# Fitting a minibinder to Endoglucanase-1

A site built to hold sugar chains poses a mixed chemical problem for a protein binder. Its aromatic rings offer broad surfaces to cover, but they lie among polar side chains and exposed backbone, which need new hydrogen-bond partners when water is displaced. Here the target was Endoglucanase-1 from Aspergillus aculeatus, and the binder was a 63-residue minibinder that met it with two helices and adjoining loops.

Target sequence: QQAQLCDQYATYTGGVYTINNNLWGKDAGSGSQCTTVNSASSAGTSWSTKWNWSGGENSVKSYANSGLTFNKKLVSQISQIPTTARWSYDNTGIRADVAYDLFTAADINHVTWSGDYELMIWLARYGGVQPIGSQIATATVDGQTWELWYGANGSQKTYSFVAPTPITSFQGDVNDFFKYLTQNHGFPASSQYLITLQFGTEPFTGGPATLSVSNWSASVQ

Starting binder: MKKKLTKEEADKAKKAFSEAMSAYYRKIKEPRKPGDEEEYERLKKAFEKAARYLEDNLPGFLQ

All structures were computer models, and each effect on binding was predicted from them rather than measured. Each variant was made from the incumbent, the best design up to that point, and compared with it. Mutations always refer to the binder.

## K29Y, Y40T and E48N

This trio against the starting design was a predicted tie. On helix 1, tyrosine 29 still touched target V60 and I132, but lacked lysine's contact with W24 and its salt bridge to E202. On helix 2, threonine 40 preserved the links to target N153 and G154, while asparagine 48 kept target V111 and S114 and let go of H110. New contacts elsewhere may have offset the losses. The starting design stayed.

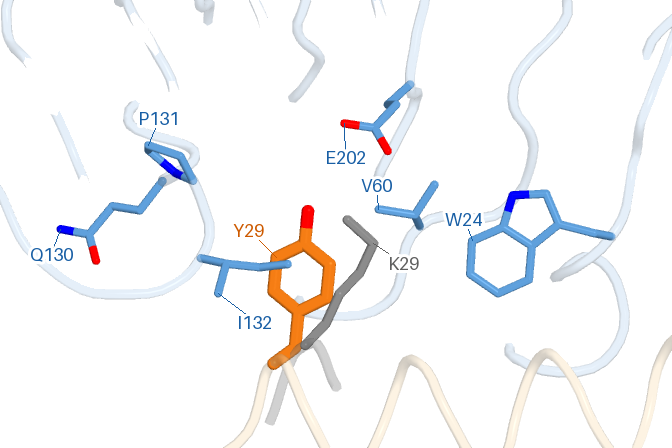
K29Y near target W24, V60, I132 and E202, with the old side chain in gray, the new one in orange and target residues in blue. Dashes in these pictures mark polar contacts in a single prediction; some don't hold up in repeat predictions, and the text doesn't count them.

## M21H and E48D

The predicted verdict on M21H with E48D was stabilizing for binding. Histidine 21 on helix 1 lay against target W24 and W113, as methionine had, but no longer reached Y9. Aspartate 48 kept the hydrogen bond to target S114 and the contact with V111 while withdrawing from H110. A flat ring may have suited the tryptophans, and a shorter acid the serine, though this variant could not separate the effects. Both mutations were carried forward.

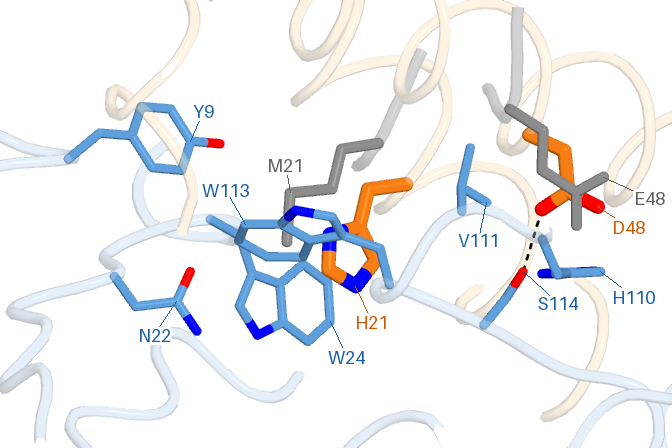
M21H and E48D with target W24, H110, V111, W113 and S114.

## E55S and G60N

With E55S and G60N, binding was computed to be as strong as in the incumbent. Shortening residue 55 on helix 2 removed its contact with target V111. Loop residue 60, which had only grazed target T11, now hydrogen-bonded to it through its own backbone. The exchange apparently amounted to little, and neither mutation was kept.

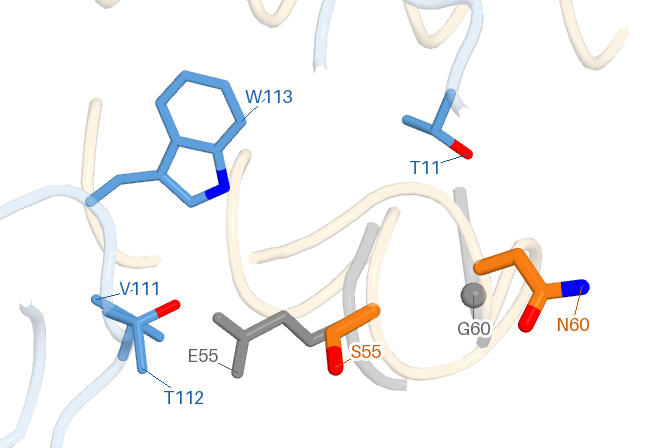
E55S and G60N beside target T11, V111, T112 and W113.

## R26E

Relative to the incumbent, R26E was predicted to slightly disfavor complex formation. Arginine at this helix 1 position had no consistent partner, whereas glutamate hydrogen-bonded to target S59. Nearby, however, binder Y24 lost its hold on target N153, and binder Y25 left target I132. Those shifts may have cost more than the new bond supplied. The incumbent stood.

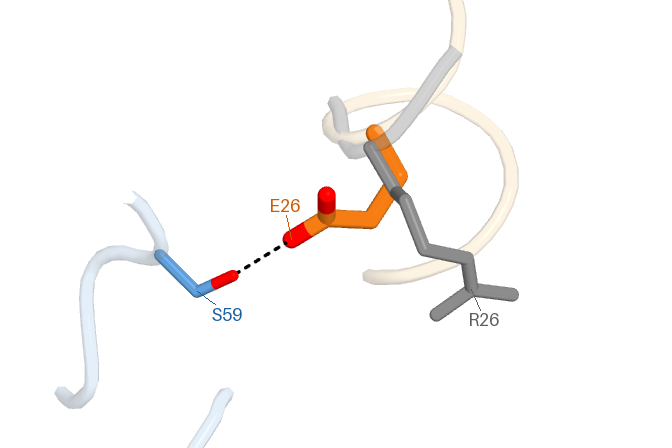
R26E next to target S59.

## F17L and Y24F

F17L and Y24F, both on helix 1, drew level with the incumbent in predicted binding. Leucine 17 retained target W113 but lost Y9. Phenylalanine 24, lacking a hydroxyl, gave up the hydrogen bond to the backbone of target N153 and rested against N153 and Q156. The remaining nonpolar contact may have been enough, but the pair was not adopted.

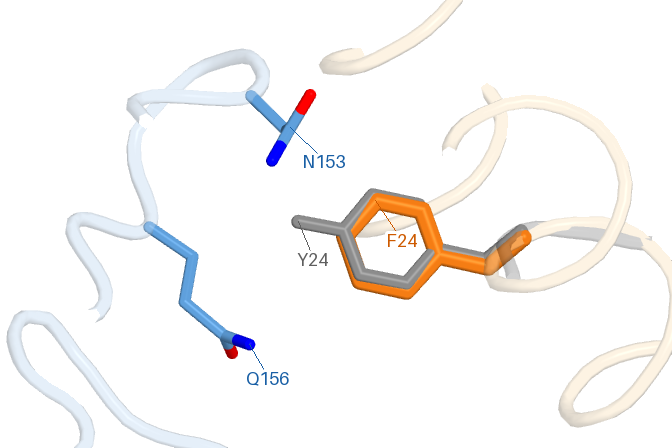
Y24F with target N153 and Q156.

## D48E

On its own, D48E was predicted to destabilize the complex. The longer glutamate kept the hydrogen bond to target S114 and reached H110 again, so its richer contacts did not explain the loss. One possibility is that holding a more flexible acid against this loop cost more than it returned. Because the mutation came alone, it showed a preference for aspartate in this background, and D48 stayed.

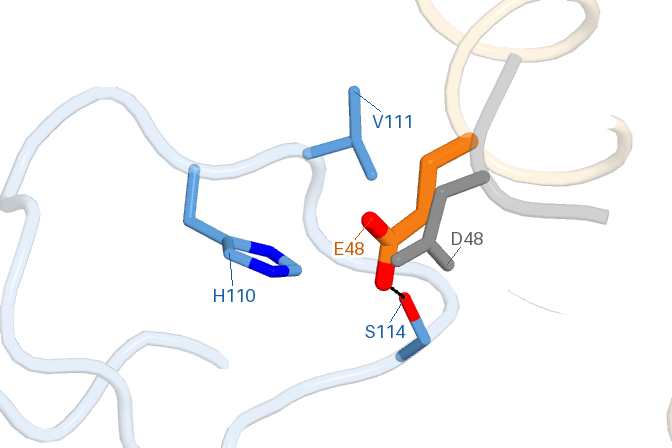
D48E beside target H110, V111 and S114.

## K29R

In the K29R variant, modelled binding was slightly stronger than in the incumbent. Arginine preserved lysine's hydrogen bond to the backbone of target Q130 and added contact with I132 and F204. Its broad, flat guanidinium group can donate hydrogen bonds while lying against nonpolar surfaces, which plausibly suited this spot. Binder Y25 also gained a hydrogen bond to target E118. R29 joined the incumbent.

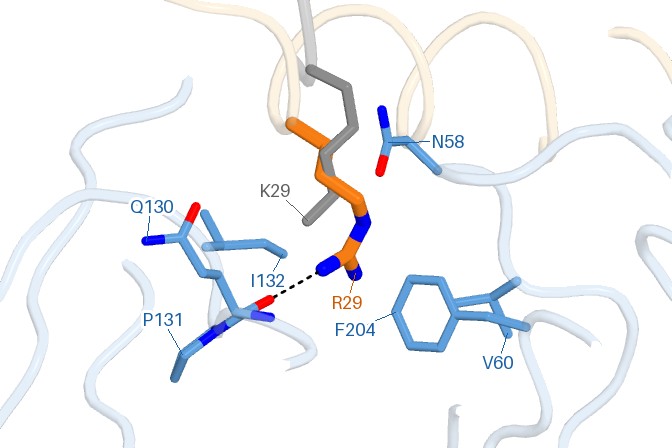
K29R among target Q130, P131, I132 and F204.

## F17M, H21M and E55F

Together, F17M, H21M and E55F left predicted complex formation about unchanged. The methionines met the same target aromatics as the rings they replaced: Y9 and W113 from position 17, and W24 and W113 from position 21. Phenylalanine 55 settled on target V111 and W113, where glutamate had only brushed V111, but binder L62 lost W113. Nonpolar contact seemed mostly to have been redistributed, and the incumbent remained.

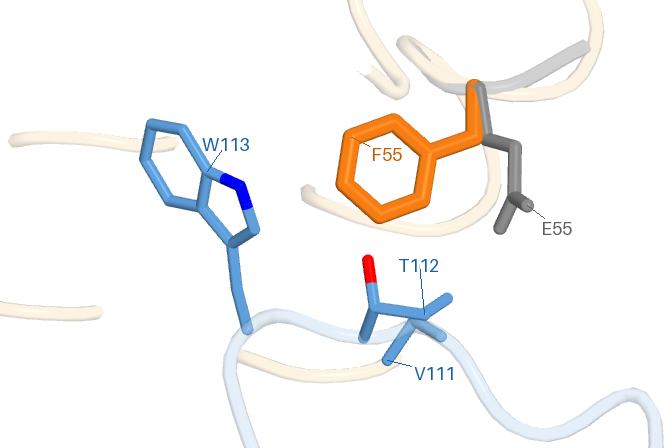
E55F with target V111, T112 and W113.

## H21Q, Y40I and D48E

When H21Q, Y40I and D48E faced the incumbent, the predicted advantage went to the incumbent. Glutamine 21 gained a hydrogen bond to target Y9 and kept W24, but lost W113. Isoleucine 40 touched target N153 as tyrosine had, and glutamate 48 again extended to target H110. Since D48E had already hurt alone, it was a likely contributor, perhaps along with the loss of the histidine ring. None was kept.

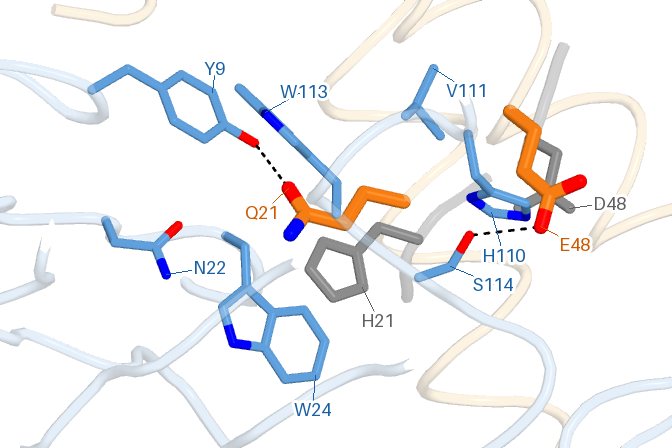
H21Q and D48E with target Y9, W24, H110, W113 and S114.

## H21Q and Y24F

The computed effect of H21Q with Y24F was destabilizing. This time glutamine 21 bonded to target Y9 while keeping both W24 and W113. Phenylalanine 24 lost target N153 altogether and leaned on Q156 instead. Y24F had earlier been part of a tie, whereas both H21Q variants lost, which cast suspicion on glutamine without isolating it. The incumbent kept H21 and Y24.

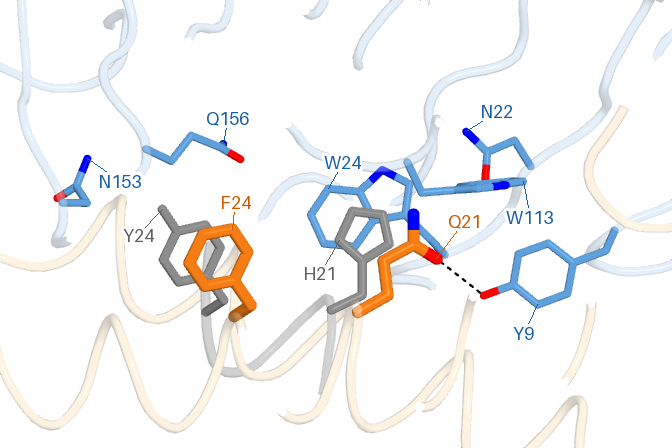
H21Q and Y24F with target Y9, W24, W113, N153 and Q156.

## I28Q and R32Q

With I28Q and R32Q, the hold on the target was predicted to be weaker. Glutamine 28 on helix 1 stayed against target I132, but its contact with N153 became a hydrogen bond from the binder backbone. In the following loop, glutamine 32 merely touched target N153, where arginine had hydrogen-bonded to it and to the backbone of A152. Either the lost arginine bonds or a polar amide beside the target's isoleucine could have been responsible. Both mutations were dropped.

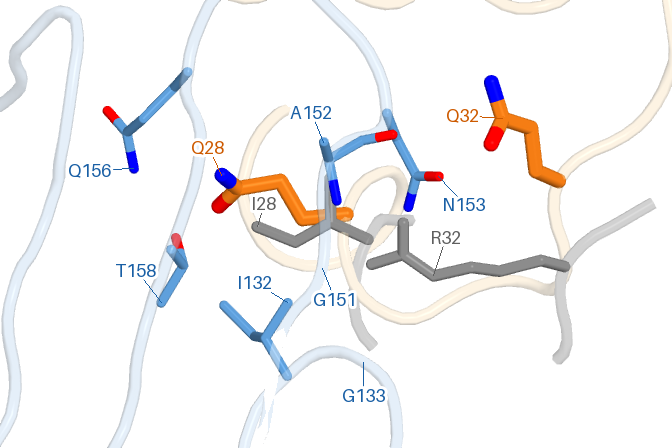
I28Q and R32Q near target I132, A152 and N153.

## Y25Q, R26E and L62G

In the models, Y25Q, R26E and L62G seemed to leave complex formation unaffected. Glutamine 25 on helix 1 retained target W24 but lost tyrosine's contact with I132 and its hydrogen bonds to E118 and Q156. Glutamate 26 found target S59 again, and glycine 62 in the binder's tail gave up most of leucine's contact with target W113. The contacts did not explain why these losses were tolerated. The incumbent was unchanged.

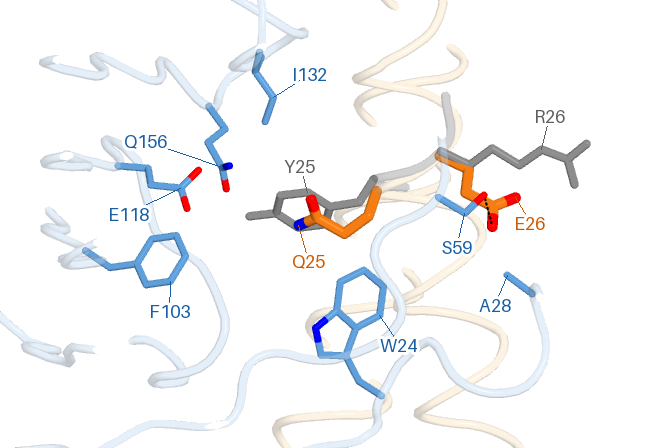
Y25Q and R26E with target W24, S59, E118, I132 and Q156.

## R29W and L62V

R29W with L62V versus the incumbent ended in a predicted tie. Tryptophan 29 lay on target P131 and I132, giving up F204 and the hydrogen bond to the Q130 backbone. Valine 62 touched target T112 instead of W113, which binder F61 now engaged. A large ring may have been a fair substitute for arginine's flat surface, but neither mutation was retained.

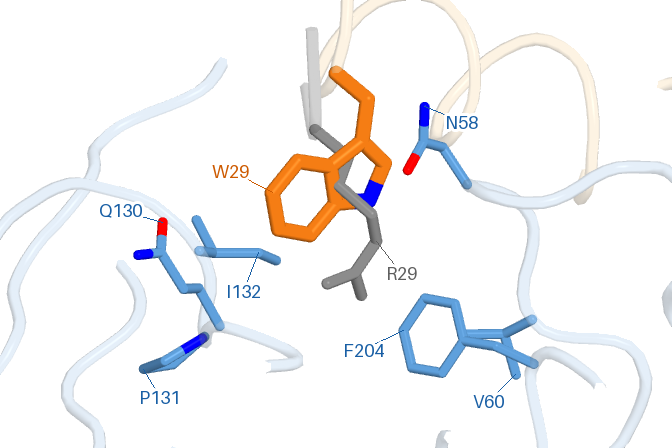
R29W among target Q130, P131, I132 and F204.

## R26E, K44F and L62G

The prediction for R26E, K44F and L62G was slightly stabilizing. On helix 2, phenylalanine 44 gave up lysine's hydrogen bond to the backbone of target G115 and added S155 to its contacts with S114 and Q156. Glutamate 26 bonded to target S59. Glycine 62 largely vacated target W113, while binder E55 and F61 gained contact with it, so a more flexible tail may have let its neighbors settle in. No single mutation could be credited, and all three were carried forward.

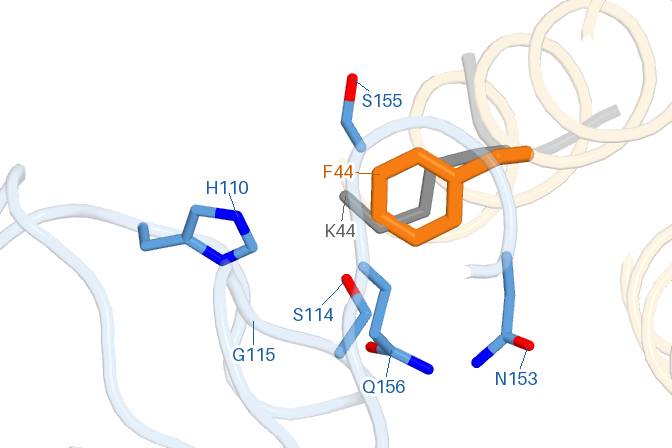
K44F beside target S114, G115, S155 and Q156.

## K14L and Y24W

The K14L and Y24W variant was expected to bind as strongly as the new incumbent. Leucine 14 on helix 1 touched target Y9, as lysine had. The binder's new tryptophan preserved the hydrogen bond to the backbone of target N153, presumably through its ring NH, and also reached Q156. Both replacements largely repeated existing jobs, and neither was kept.

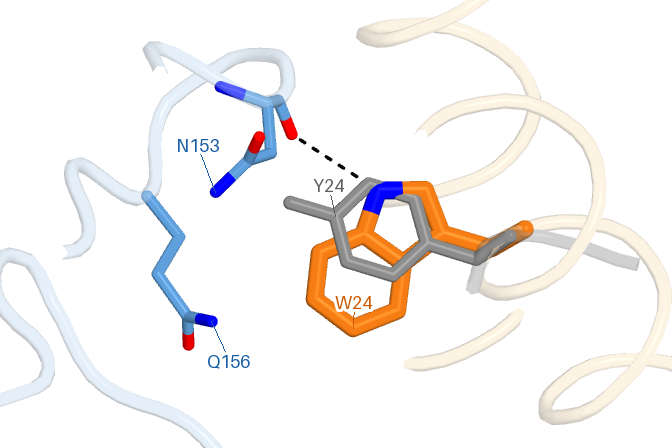
Y24W with target N153 and Q156.

## F44K

Relative to the incumbent, F44K had no clear effect on predicted complex formation. Lysine recovered the hydrogen bond to the backbone of target G115 and kept Q156, while losing the ring's contact with S114 and S155. Polar bonding and aromatic coverage appeared interchangeable here, which argued against phenylalanine alone explaining the earlier gain. F44 stayed.

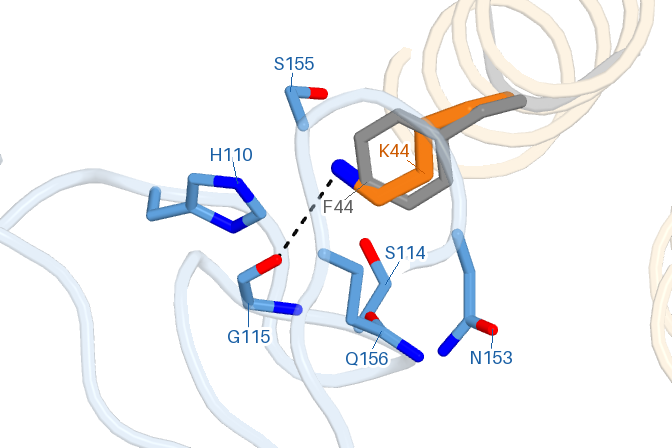
F44K beside target S114, G115, S155 and Q156.

## R29K and Q63R

Set against the incumbent, R29K with Q63R was a computed draw. Lysine 29 left target Q130, I132 and F204 for the backbone of N58. At the binder's C-terminus, arginine kept glutamine's contacts with target T112, W113 and Q198, reached target Y63 and F103, and formed a salt bridge with D101. A gain there may have balanced a small loss at position 29, but Q63R was never tested alone. The incumbent held.

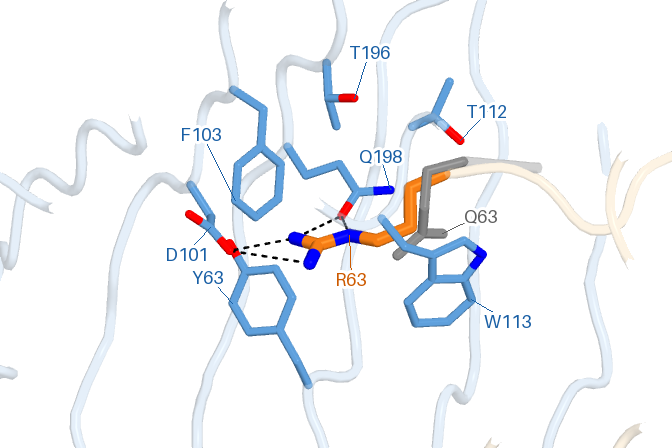
Binder Q63R among target Y63, D101, F103, W113 and Q198.

## The resulting design

The best design overall carried M21H, R26E, K29R, K44F, E48D and L62G, and its predicted binding was far better than that of the start.

Final binder: MKKKLTKEEADKAKKAFSEAHSAYYEKIREPRKPGDEEEYERLFKAFDKAARYLEDNLPGFGQ

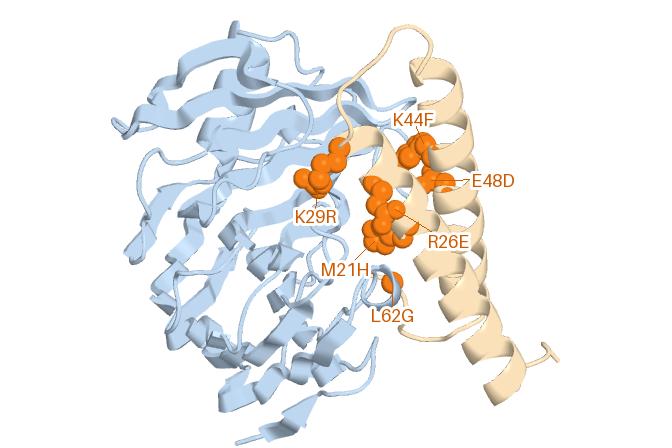
The whole final complex, with the target in pale blue, the binder in pale orange and side chains that differ from the start as orange spheres.

## What this target wants from a binder

The predictions favored covering the target's aromatic rings. In the confidently modelled final interface, binder F17, H21, Y25, F47 and F61 shared the work on target Y9, W24 and W113. Nonpolar substitutes at 17 and methionine at 21 were tolerated in combinations, while glutamine at 21 appeared only in losing variants.

Along the target's polar loops, the clearest preference was for a short acid at binder position 48, bonded to target S114. Arginine at 29 had a slight edge over lysine, probably because it paired a hydrogen bond with nonpolar contact. The models also favored keeping the binder's nonpolar I28 and hydrogen-bonding R32 together near target I132, A152 and N153. Binder position 24 did well with a ring able to donate a hydrogen bond, and position 44 accepted either lysine or phenylalanine.

The predictions argued against glutamate at 48, paired glutamines at 28 and 32 and, less certainly, glutamine at 21. They also warned against choosing a side chain just for an extra hydrogen bond: D48E and R26E each added one, yet when tested alone the first lowered predicted binding and the second lowered it slightly.